The target was bleomycin resistance protein, which protects bacteria by sequestering the antibiotic bleomycin.

Target sequence: MPPKTTLLSTIPVLPTEDMARDVAWYAEKTGFTKVGGDDMYAILQRENLELHLQWHANTEDDPLLGGSVVRIHVENILPIFEEFVQRGTVSPQKLRMGTDWGTNEFGFYDPNKNAIFIMEDV

Its site combined helical surface with neighbouring loops and strands. The target presented the nonpolar side chains of Leu78, Phe81, Val85, Pro92, Leu95 and Met97 among the polar groups of Asn76, Glu82, Gln86 and Glu120. An 88-residue minibinder faced this surface with its strands and a loop.

Starting binder: GKYEIVEFKVEDGELHLLRVKSKKGKEHLVIPMSSEQVPGFNPGDKAGFAISVERNGKKKTELHFVEYPEDLEEQKKLILEEVEKILN

A model of the two together, with the target as the first chain:
Amino acid sequence: MPPKTTLLSTIPVLPTEDMARDVAWYAEKTGFTKVGGDDMYAILQRENLELHLQWHANTEDDPLLGGSVVRIHVENILPIFEEFVQRGTVSPQKLRMGTDWGTNEFGFYDPNKNAIFIMEDV
Amino acid sequence: GKYEIVEFKVEDGELHLLRVKSKKGKEHLVIPMSSEQVPGFNPGDKAGFAISVERNGKKKTELHFVEYPEDLEEQKKLILEEVEKILN
Repeated sequence: MPPKTTLLSTIPVLPTEDMARDVAWYAEKTGFTKVGGDDMYAILQRENLELHLQWHANTEDDPLLGGSVVRIHVENILPIFEEFVQRGTVSPQKLRMGTDWGTNEFGFYDPNKNAIFIMEDV
Repeated sequence: GKYEIVEFKVEDGELHLLRVKSKKGKEHLVIPMSSEQVPGFNPGDKAGFAISVERNGKKKTELHFVEYPEDLEEQKKLILEEVEKILN
């Protein structure tokens, strides 16, 4: 039988202009904590998921290209929604149930205007 | 009943989270929902709540419609009564 590639995962890499601030922000606001990298590139992890941060000087020659959108699939969204409300990451009114695209979800922005959504399929 | 409210949170005068626990220690989160958060609610509906449950070994979130009284303590009583029906 011919060998076959197995696709395993995809890892978002999000820009930051302030690595120390944003590593701390992600730990406090989302529970994603640094497990590797350096001051130019951080590997953040929560359970089985990774998000990476890549530093940019936010200059003409090294622009900060924020505005990325990440969607994180979960099962059983209410416990993580309650956690994120307790962390101050989202307000209690942000949960949406039964969206037109078939999810229950909530979203928020990081300090660089990257959008993070937590969602479960309906 | 079989369940009791072991935690609740109020923000801006509105109930936005309850945690209920069975006598055997099983916990469920309950999130009160307004009409703006749920497609298909009519204007003026009080809304309902979302609850984490387990059905056939699979965790899921269910939405249940209720009409909330104005009084916060009555709201908590209503939710607990409905949770008892849902989780029997």

All structures and changes in binding described here were computed from modelled interfaces, not measured. Each step mutated the reference, meaning the best binder so far, and was compared with it.

## Step 1: Met33Leu

Met33Leu, in the binder's third strand, was predicted to be very helpful. Methionine had rested against target Leu95 and Met97, whereas leucine kept only the Met97 contact. The contacts alone did not explain the gain, though a branched, less flexible side chain may have fitted better. This variant became the reference.

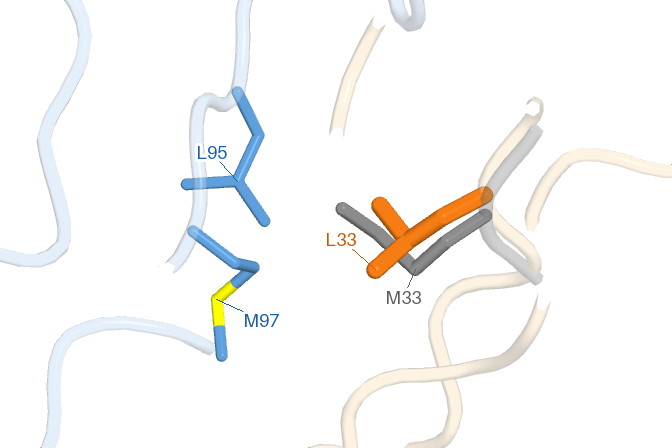
Binder Met33Leu, with the old side chain in gray, the new one in orange, and target Leu95 and Met97 in blue. Throughout, dashed lines are the polar contacts of just the one model drawn; the text goes by what most predictions agree on, which may be fewer bonds.

## Step 2: Phe41Glu + Lys59Thr

Together, Phe41Glu + Lys59Thr were predicted to be helpful, and both were carried forward. Binder loop position 41 had no persistent target contact in either form, while position 59, in the fifth strand, lay against target Asn76 before and after. The contacts offered no explanation, and neither mutation could be credited alone.

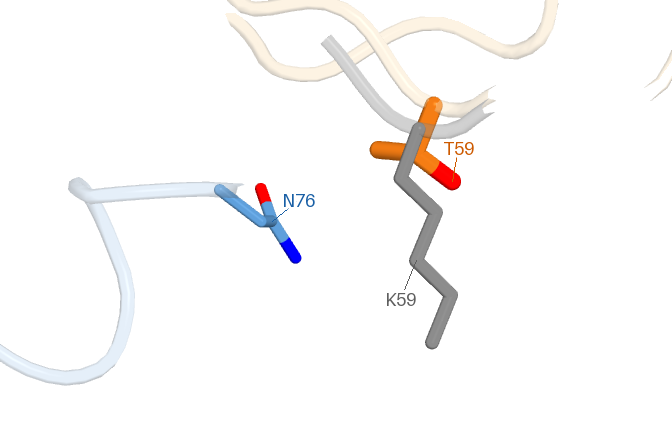
Binder Lys59Thr beside target Asn76.

## Step 3: Leu17Tyr

Leu17Tyr was predicted to be strongly harmful and was discarded. Both side chains reached target Glu82 from the binder's second strand. With the partner unchanged, the cause was uncertain, but the aromatic ring may have been too bulky for the space.

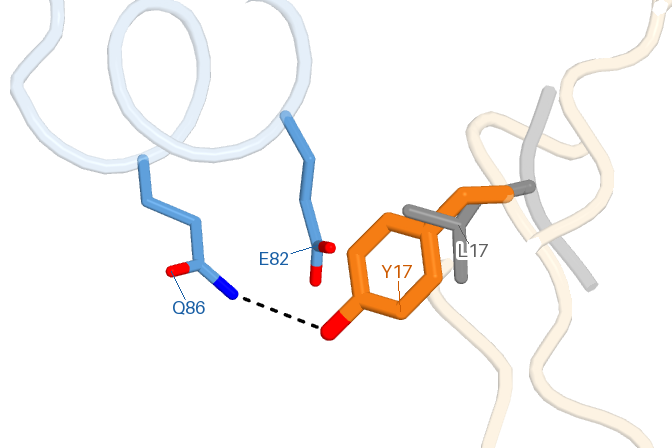
Binder Leu17Tyr with target Glu82 and Gln86.

## Step 4: Gln37Ala + Lys46Glu

The loop mutations Gln37Ala + Lys46Glu were predicted to be very harmful, and the reference stood. Binder Gln37 had hydrogen-bonded to the target backbone at Pro92, Gln93 and Leu95, while its own backbone paired with that of target Met97. Alanine only grazed this stretch. Binder position 46 had no lasting target contact, so the lost bonds were the likelier cause, although the mutations were not tested separately.

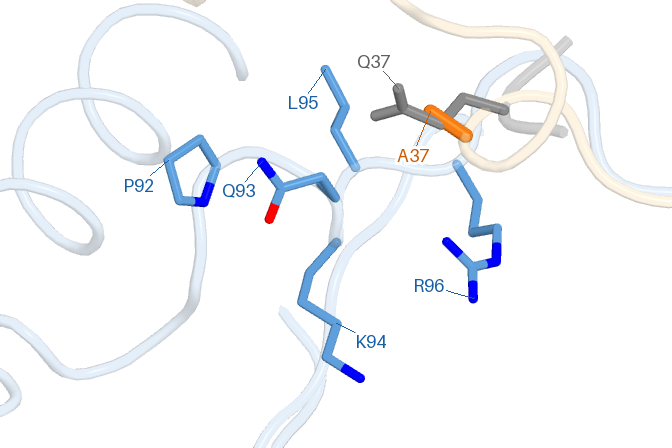
Binder Gln37Ala with the target segment from Pro92 to Arg96.

## Step 5: Glu62Met

In the fifth strand, Glu62Met was predicted to be harmless, with no gain to carry forward. Glutamate and methionine each made only glancing contact with target Met97, which suggested that this side chain contributed little to recognition.

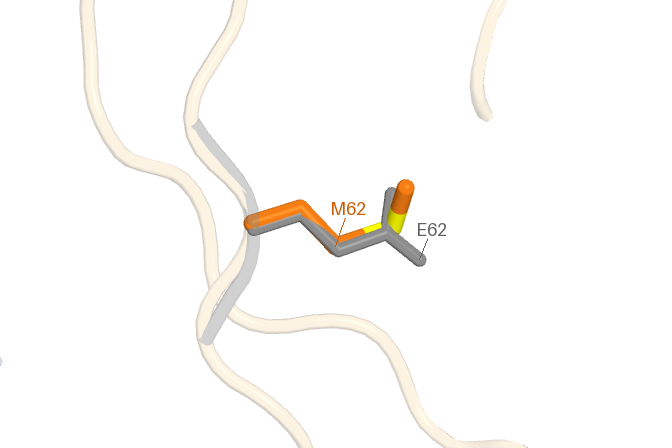
Binder Glu62Met, with no target residue near enough to be drawn.

## Step 6: Thr61Lys + Glu67Asp

A strongly harmful effect was predicted for Thr61Lys + Glu67Asp, and neither was kept. Binder Thr61, in the fifth strand, had touched target Leu78 and Met97 and hydrogen-bonded to Glu120. Lysine left Met97 but formed a salt bridge with Glu120 and a hydrogen bond to target Asn76. Binder loop position 67 stayed out of regular contact. Fitting in the long lysine may have cost more than its new bonds returned, though its effect was not isolated.

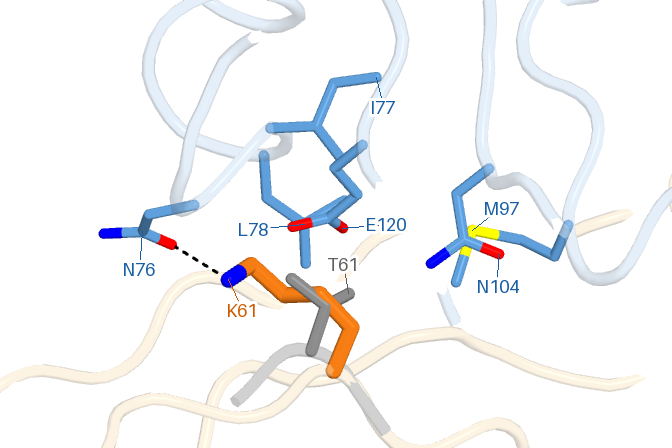
Binder Thr61Lys among target residues including Asn76, Leu78, Met97 and Glu120.

## Step 7: Ala50Arg

Ala50Arg was predicted to be severely harmful and was dropped. From the binder's fourth strand, the alanine methyl group had nestled against target Leu78 and Met97. The arginine variant could not be placed reliably, so its contacts were unknown. A long, charged side chain presumably did not fit this nonpolar spot.

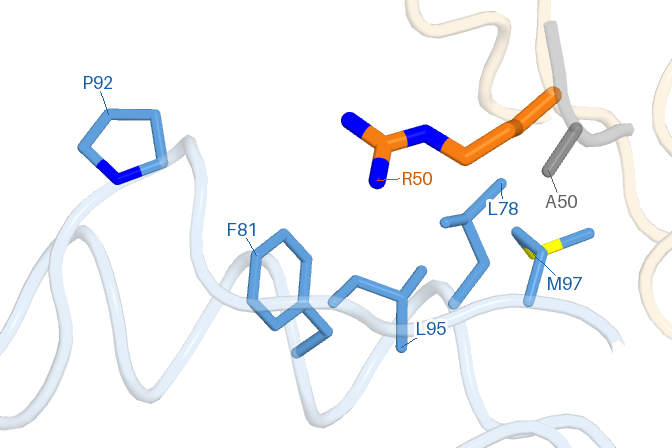
Binder Ala50Arg with target Leu78, Phe81, Pro92, Leu95 and Met97.

## Step 8: Thr61Gln

Thr61Gln was predicted to be harmful, so threonine remained. Glutamine kept the contact with target Leu78 and hydrogen-bonded to Asn76, but gave up Met97 and the bond to Glu120. As with lysine, a longer side chain found a new polar partner yet apparently suited the space less well.

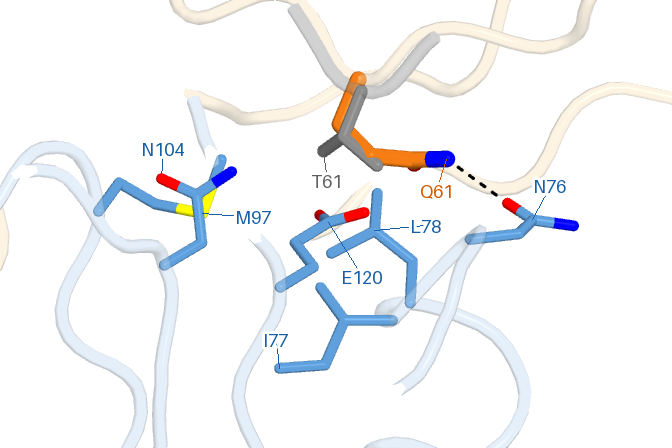
Binder Thr61Gln near target Asn76, Leu78, Met97 and Glu120.

## Step 9: Val38Ala

The loop mutation Val38Ala was predicted to be harmful and was not retained. Either residue merely brushed target Met97, but the adjacent binder Gln37 lost its hydrogen bond to the backbone of target Gln93. Bulk at position 38 may therefore have helped to hold the binder's loop in place.

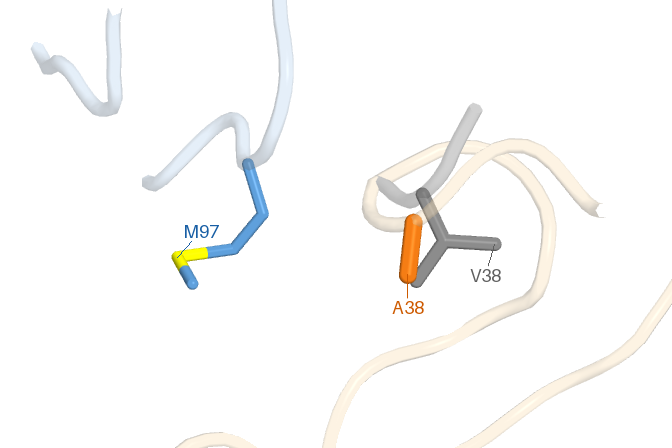
Binder Val38Ala with target Met97.

## Step 10: Leu63Met

Leu63Met was predicted to be harmless, leaving the reference unchanged. Methionine, like leucine, lay against target Met97 from the fifth strand. Binder Thr61 lost its own contact with Met97 at no evident cost, which suggested that this contact was not threonine's main contribution.

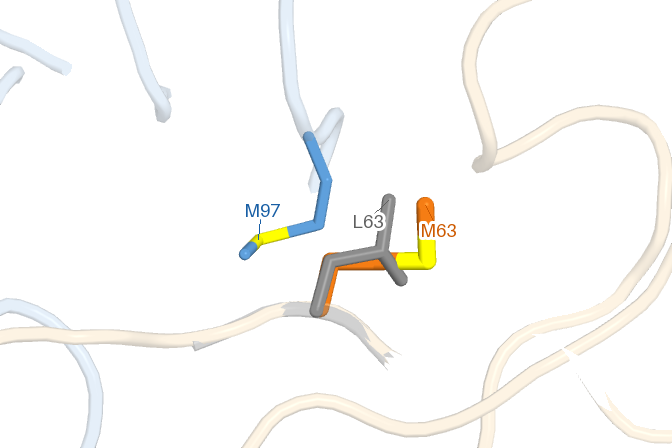
Binder Leu63Met beside target Met97.

## Step 11: Lys9Arg + Glu62Asp

The pair Lys9Arg + Glu62Asp was predicted to be neutral and was not adopted. In the first strand, binder Lys9 had scarcely reached target Gln86, whereas arginine hydrogen-bonded to it and formed a salt bridge with target Glu82. Meanwhile, Glu82 lost both its salt bridge with binder Arg19 and its unfavorable closeness to binder Glu7. Binder position 62 remained peripheral, and Thr61 gained a backbone hydrogen bond to target Glu120. These exchanges may have roughly cancelled.

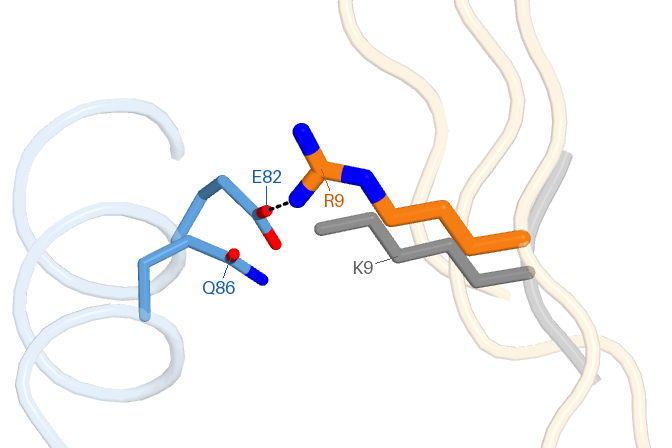
Binder Lys9Arg with target Glu82 and Gln86.

## Step 12: Leu29Asn

Leu29Asn, in the third strand, was predicted to be highly harmful and was set aside. Leucine had spanned target Leu78 and Glu82, while asparagine hydrogen-bonded to Glu82 and abandoned Leu78. Binder Arg19 also lost its salt bridge, and binder Ser52 its hydrogen bond to target Asn76. The new bond apparently could not replace the nonpolar contact and these surrounding interactions.

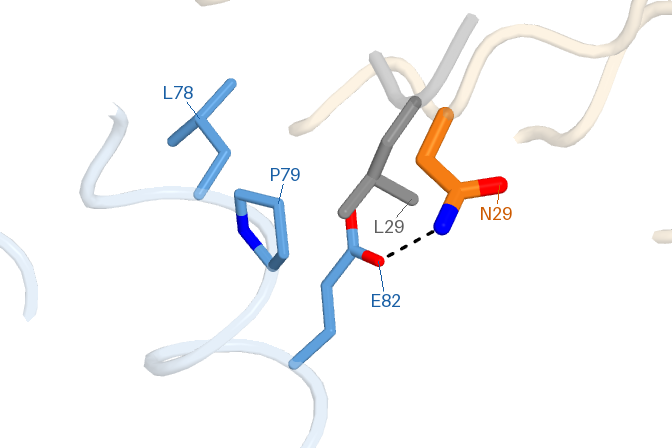
Binder Leu29Asn with target Leu78, Pro79 and Glu82.

## Step 13: Leu29Val

Leu29Val was predicted to be harmful, though less so than asparagine, and leucine stayed. Valine preserved the contacts with target Leu78 and Glu82. Being shorter and branched nearer the backbone, it may have filled the space less completely.

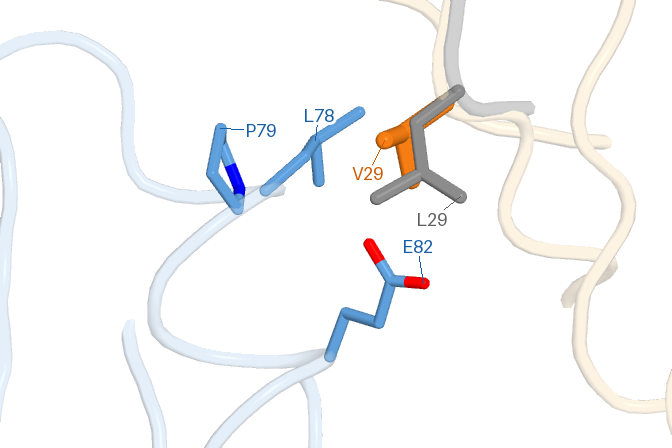
Binder Leu29Val facing target Leu78, Pro79 and Glu82.

## Step 14: Leu63Trp

A harmless outcome was predicted for Leu63Trp, and the reference held. Tryptophan extended the contact from target Met97 to Gly98 and Val122, while Met97 gained binder Pro39 as a neighbour and lost binder Thr61. The position seemed to have room for a large ring, but the added coverage brought no predicted advantage.

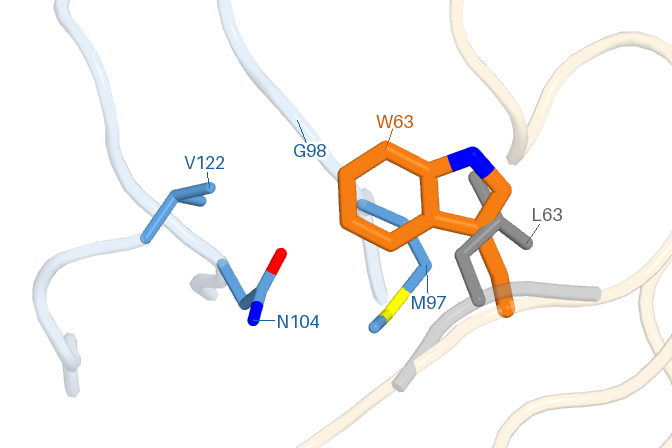
Binder Leu63Trp with target Met97, Gly98, Asn104 and Val122.

## Step 15: Leu29Met + Val38Met

Leu29Met + Val38Met was predicted to be harmless but was not carried forward. Binder Met29 retained target Leu78 and Glu82 and added Pro79, while binder Met38 only skimmed target Met97. Glu82 exchanged binder Arg19 for Lys9 and His16 as polar partners, and binder Ile31 parted from target Phe81. Methionine plausibly supplied enough nonpolar bulk at both positions, although opposing effects could not be excluded.

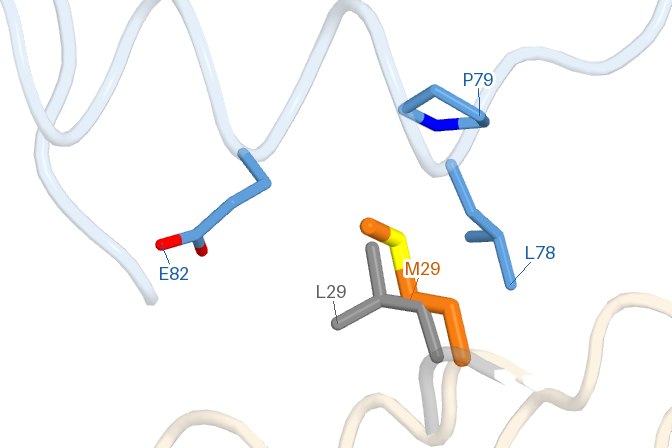
Binder Leu29Met alongside target Leu78, Pro79 and Glu82.

## Step 16: Thr61His

Thr61His was predicted to be very harmful and was rejected. Histidine lay against target Asn76 and Leu78 and hydrogen-bonded to the backbone of Ile77, but no longer engaged Met97 or Glu120. The bond from binder Ser52 to target Asn76 also disappeared. Taken with lysine and glutamine, this pointed to a space suited to a small side chain.

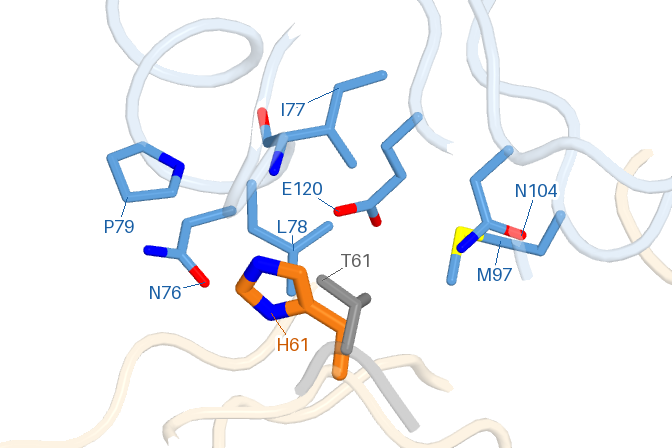
Binder Thr61His among target residues including Asn76, Ile77, Leu78 and Glu120.

## Step 17: His16Asp

In the second strand, His16Asp was predicted to be harmful and was not kept. Both residues touched target Pro92, so no lost partner accounted for the result. A small, charged carboxylate was probably a poorer match than histidine's ring for the nonpolar face of proline.

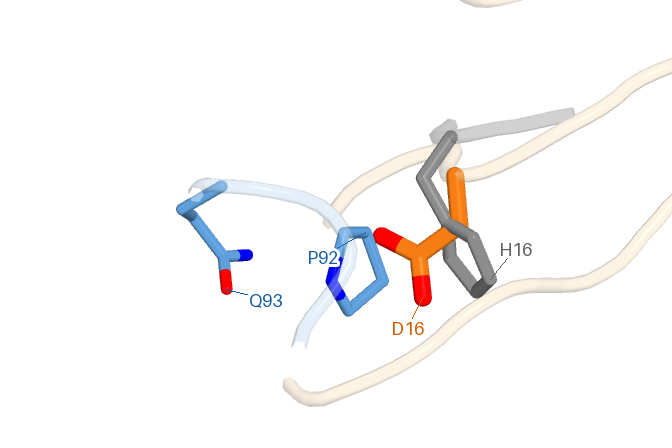
Binder His16Asp with target Pro92 and Gln93.

## Step 18: His16Tyr

His16Tyr was predicted to be helpful and entered the reference. Tyrosine maintained the contact with target Pro92 and also reached Val85, while binder Pro39 came against target Met97. The larger aromatic ring likely covered more nonpolar surface, a reading consistent with the aspartate result.

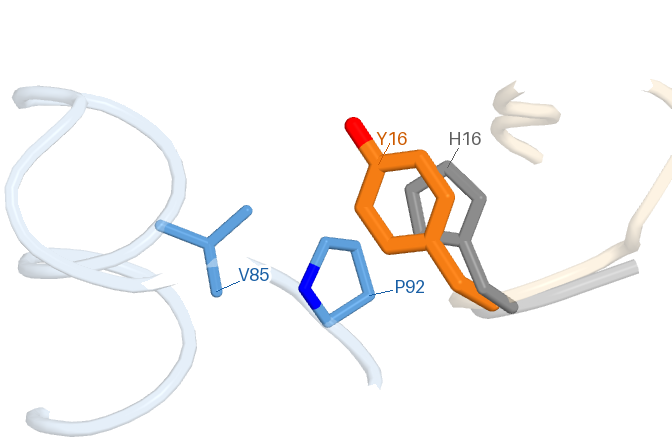
Binder His16Tyr with target Val85 and Pro92.

## Step 19: Leu33Ile

Leu33Ile was predicted to be harmless, and leucine was retained. Isoleucine met target Met97 as leucine had, although binder Gln37 lost its bond to the backbone of target Pro92 and binder Pro39 withdrew from Met97. Either branched isomer appeared to suit the position.

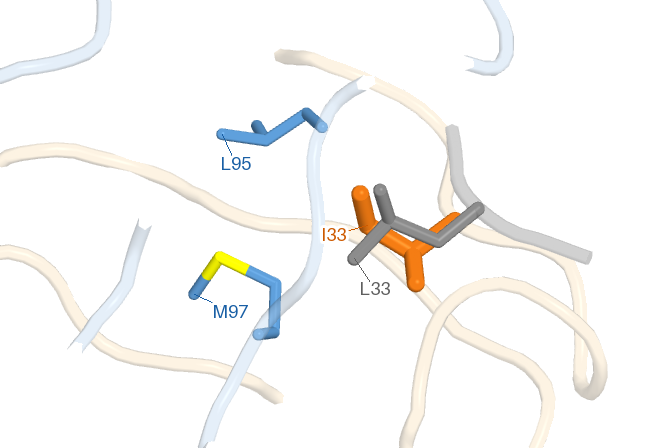
Binder Leu33Ile with target Leu95 and Met97.

## The resulting design

The best design of the series carried Met33Leu + Phe41Glu + Lys59Thr + His16Tyr. It was predicted to bind far better than the start, and its interface was modelled with confidence.

Final binder: GKYEIVEFKVEDGELYLLRVKSKKGKEHLVIPLSSEQVPGENPGDKAGFAISVERNGKTKTELHFVEYPEDLEEQKKLILEEVEKILN

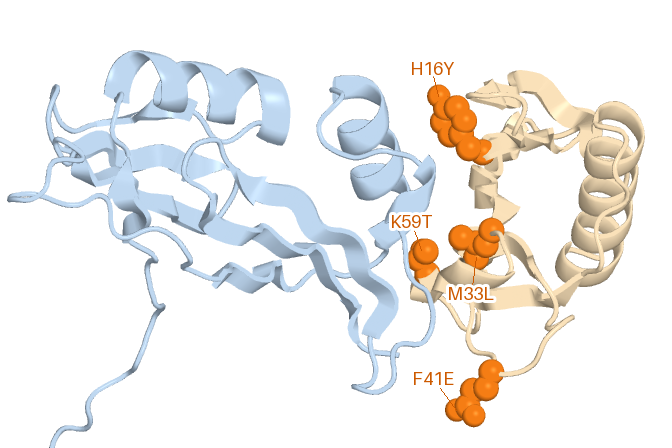
The final complex, with the target in pale blue, the binder in pale orange, and side chains that differ from the start as orange spheres.

## What the target asked of a binder

The predictions favored closely sized side chains around target Leu78 and Met97. On the binder, this meant leucine or isoleucine over methionine at 33, a small residue such as alanine at 50, and leucine, or possibly methionine, at 29. At 61 they favored threonine, compact yet able to touch target Leu78 and hydrogen-bond to Glu120. Toward target Val85 and Pro92, an aromatic ring was preferred at binder position 16, with tyrosine the best tried.

Polar recognition appeared to rest on binder Gln37 bonding to the target backbone, supported by a residue larger than alanine at 38. Binder Arg19 paired with target Glu82, although variants that moved this salt bridge to position 9 fared similarly. Binder positions 62 and 63 tolerated the replacements tried, and Glu41 and Thr59 were supported only as a pair.

The predictions argued against bulkier residues at binder positions 17, 50 and 61, shorter or polar ones at 29, aspartate at 16, and trimming the loop side chains at 37 and 38. A new hydrogen bond or salt bridge was no assurance of better predicted binding, especially where it displaced a side chain that already fitted.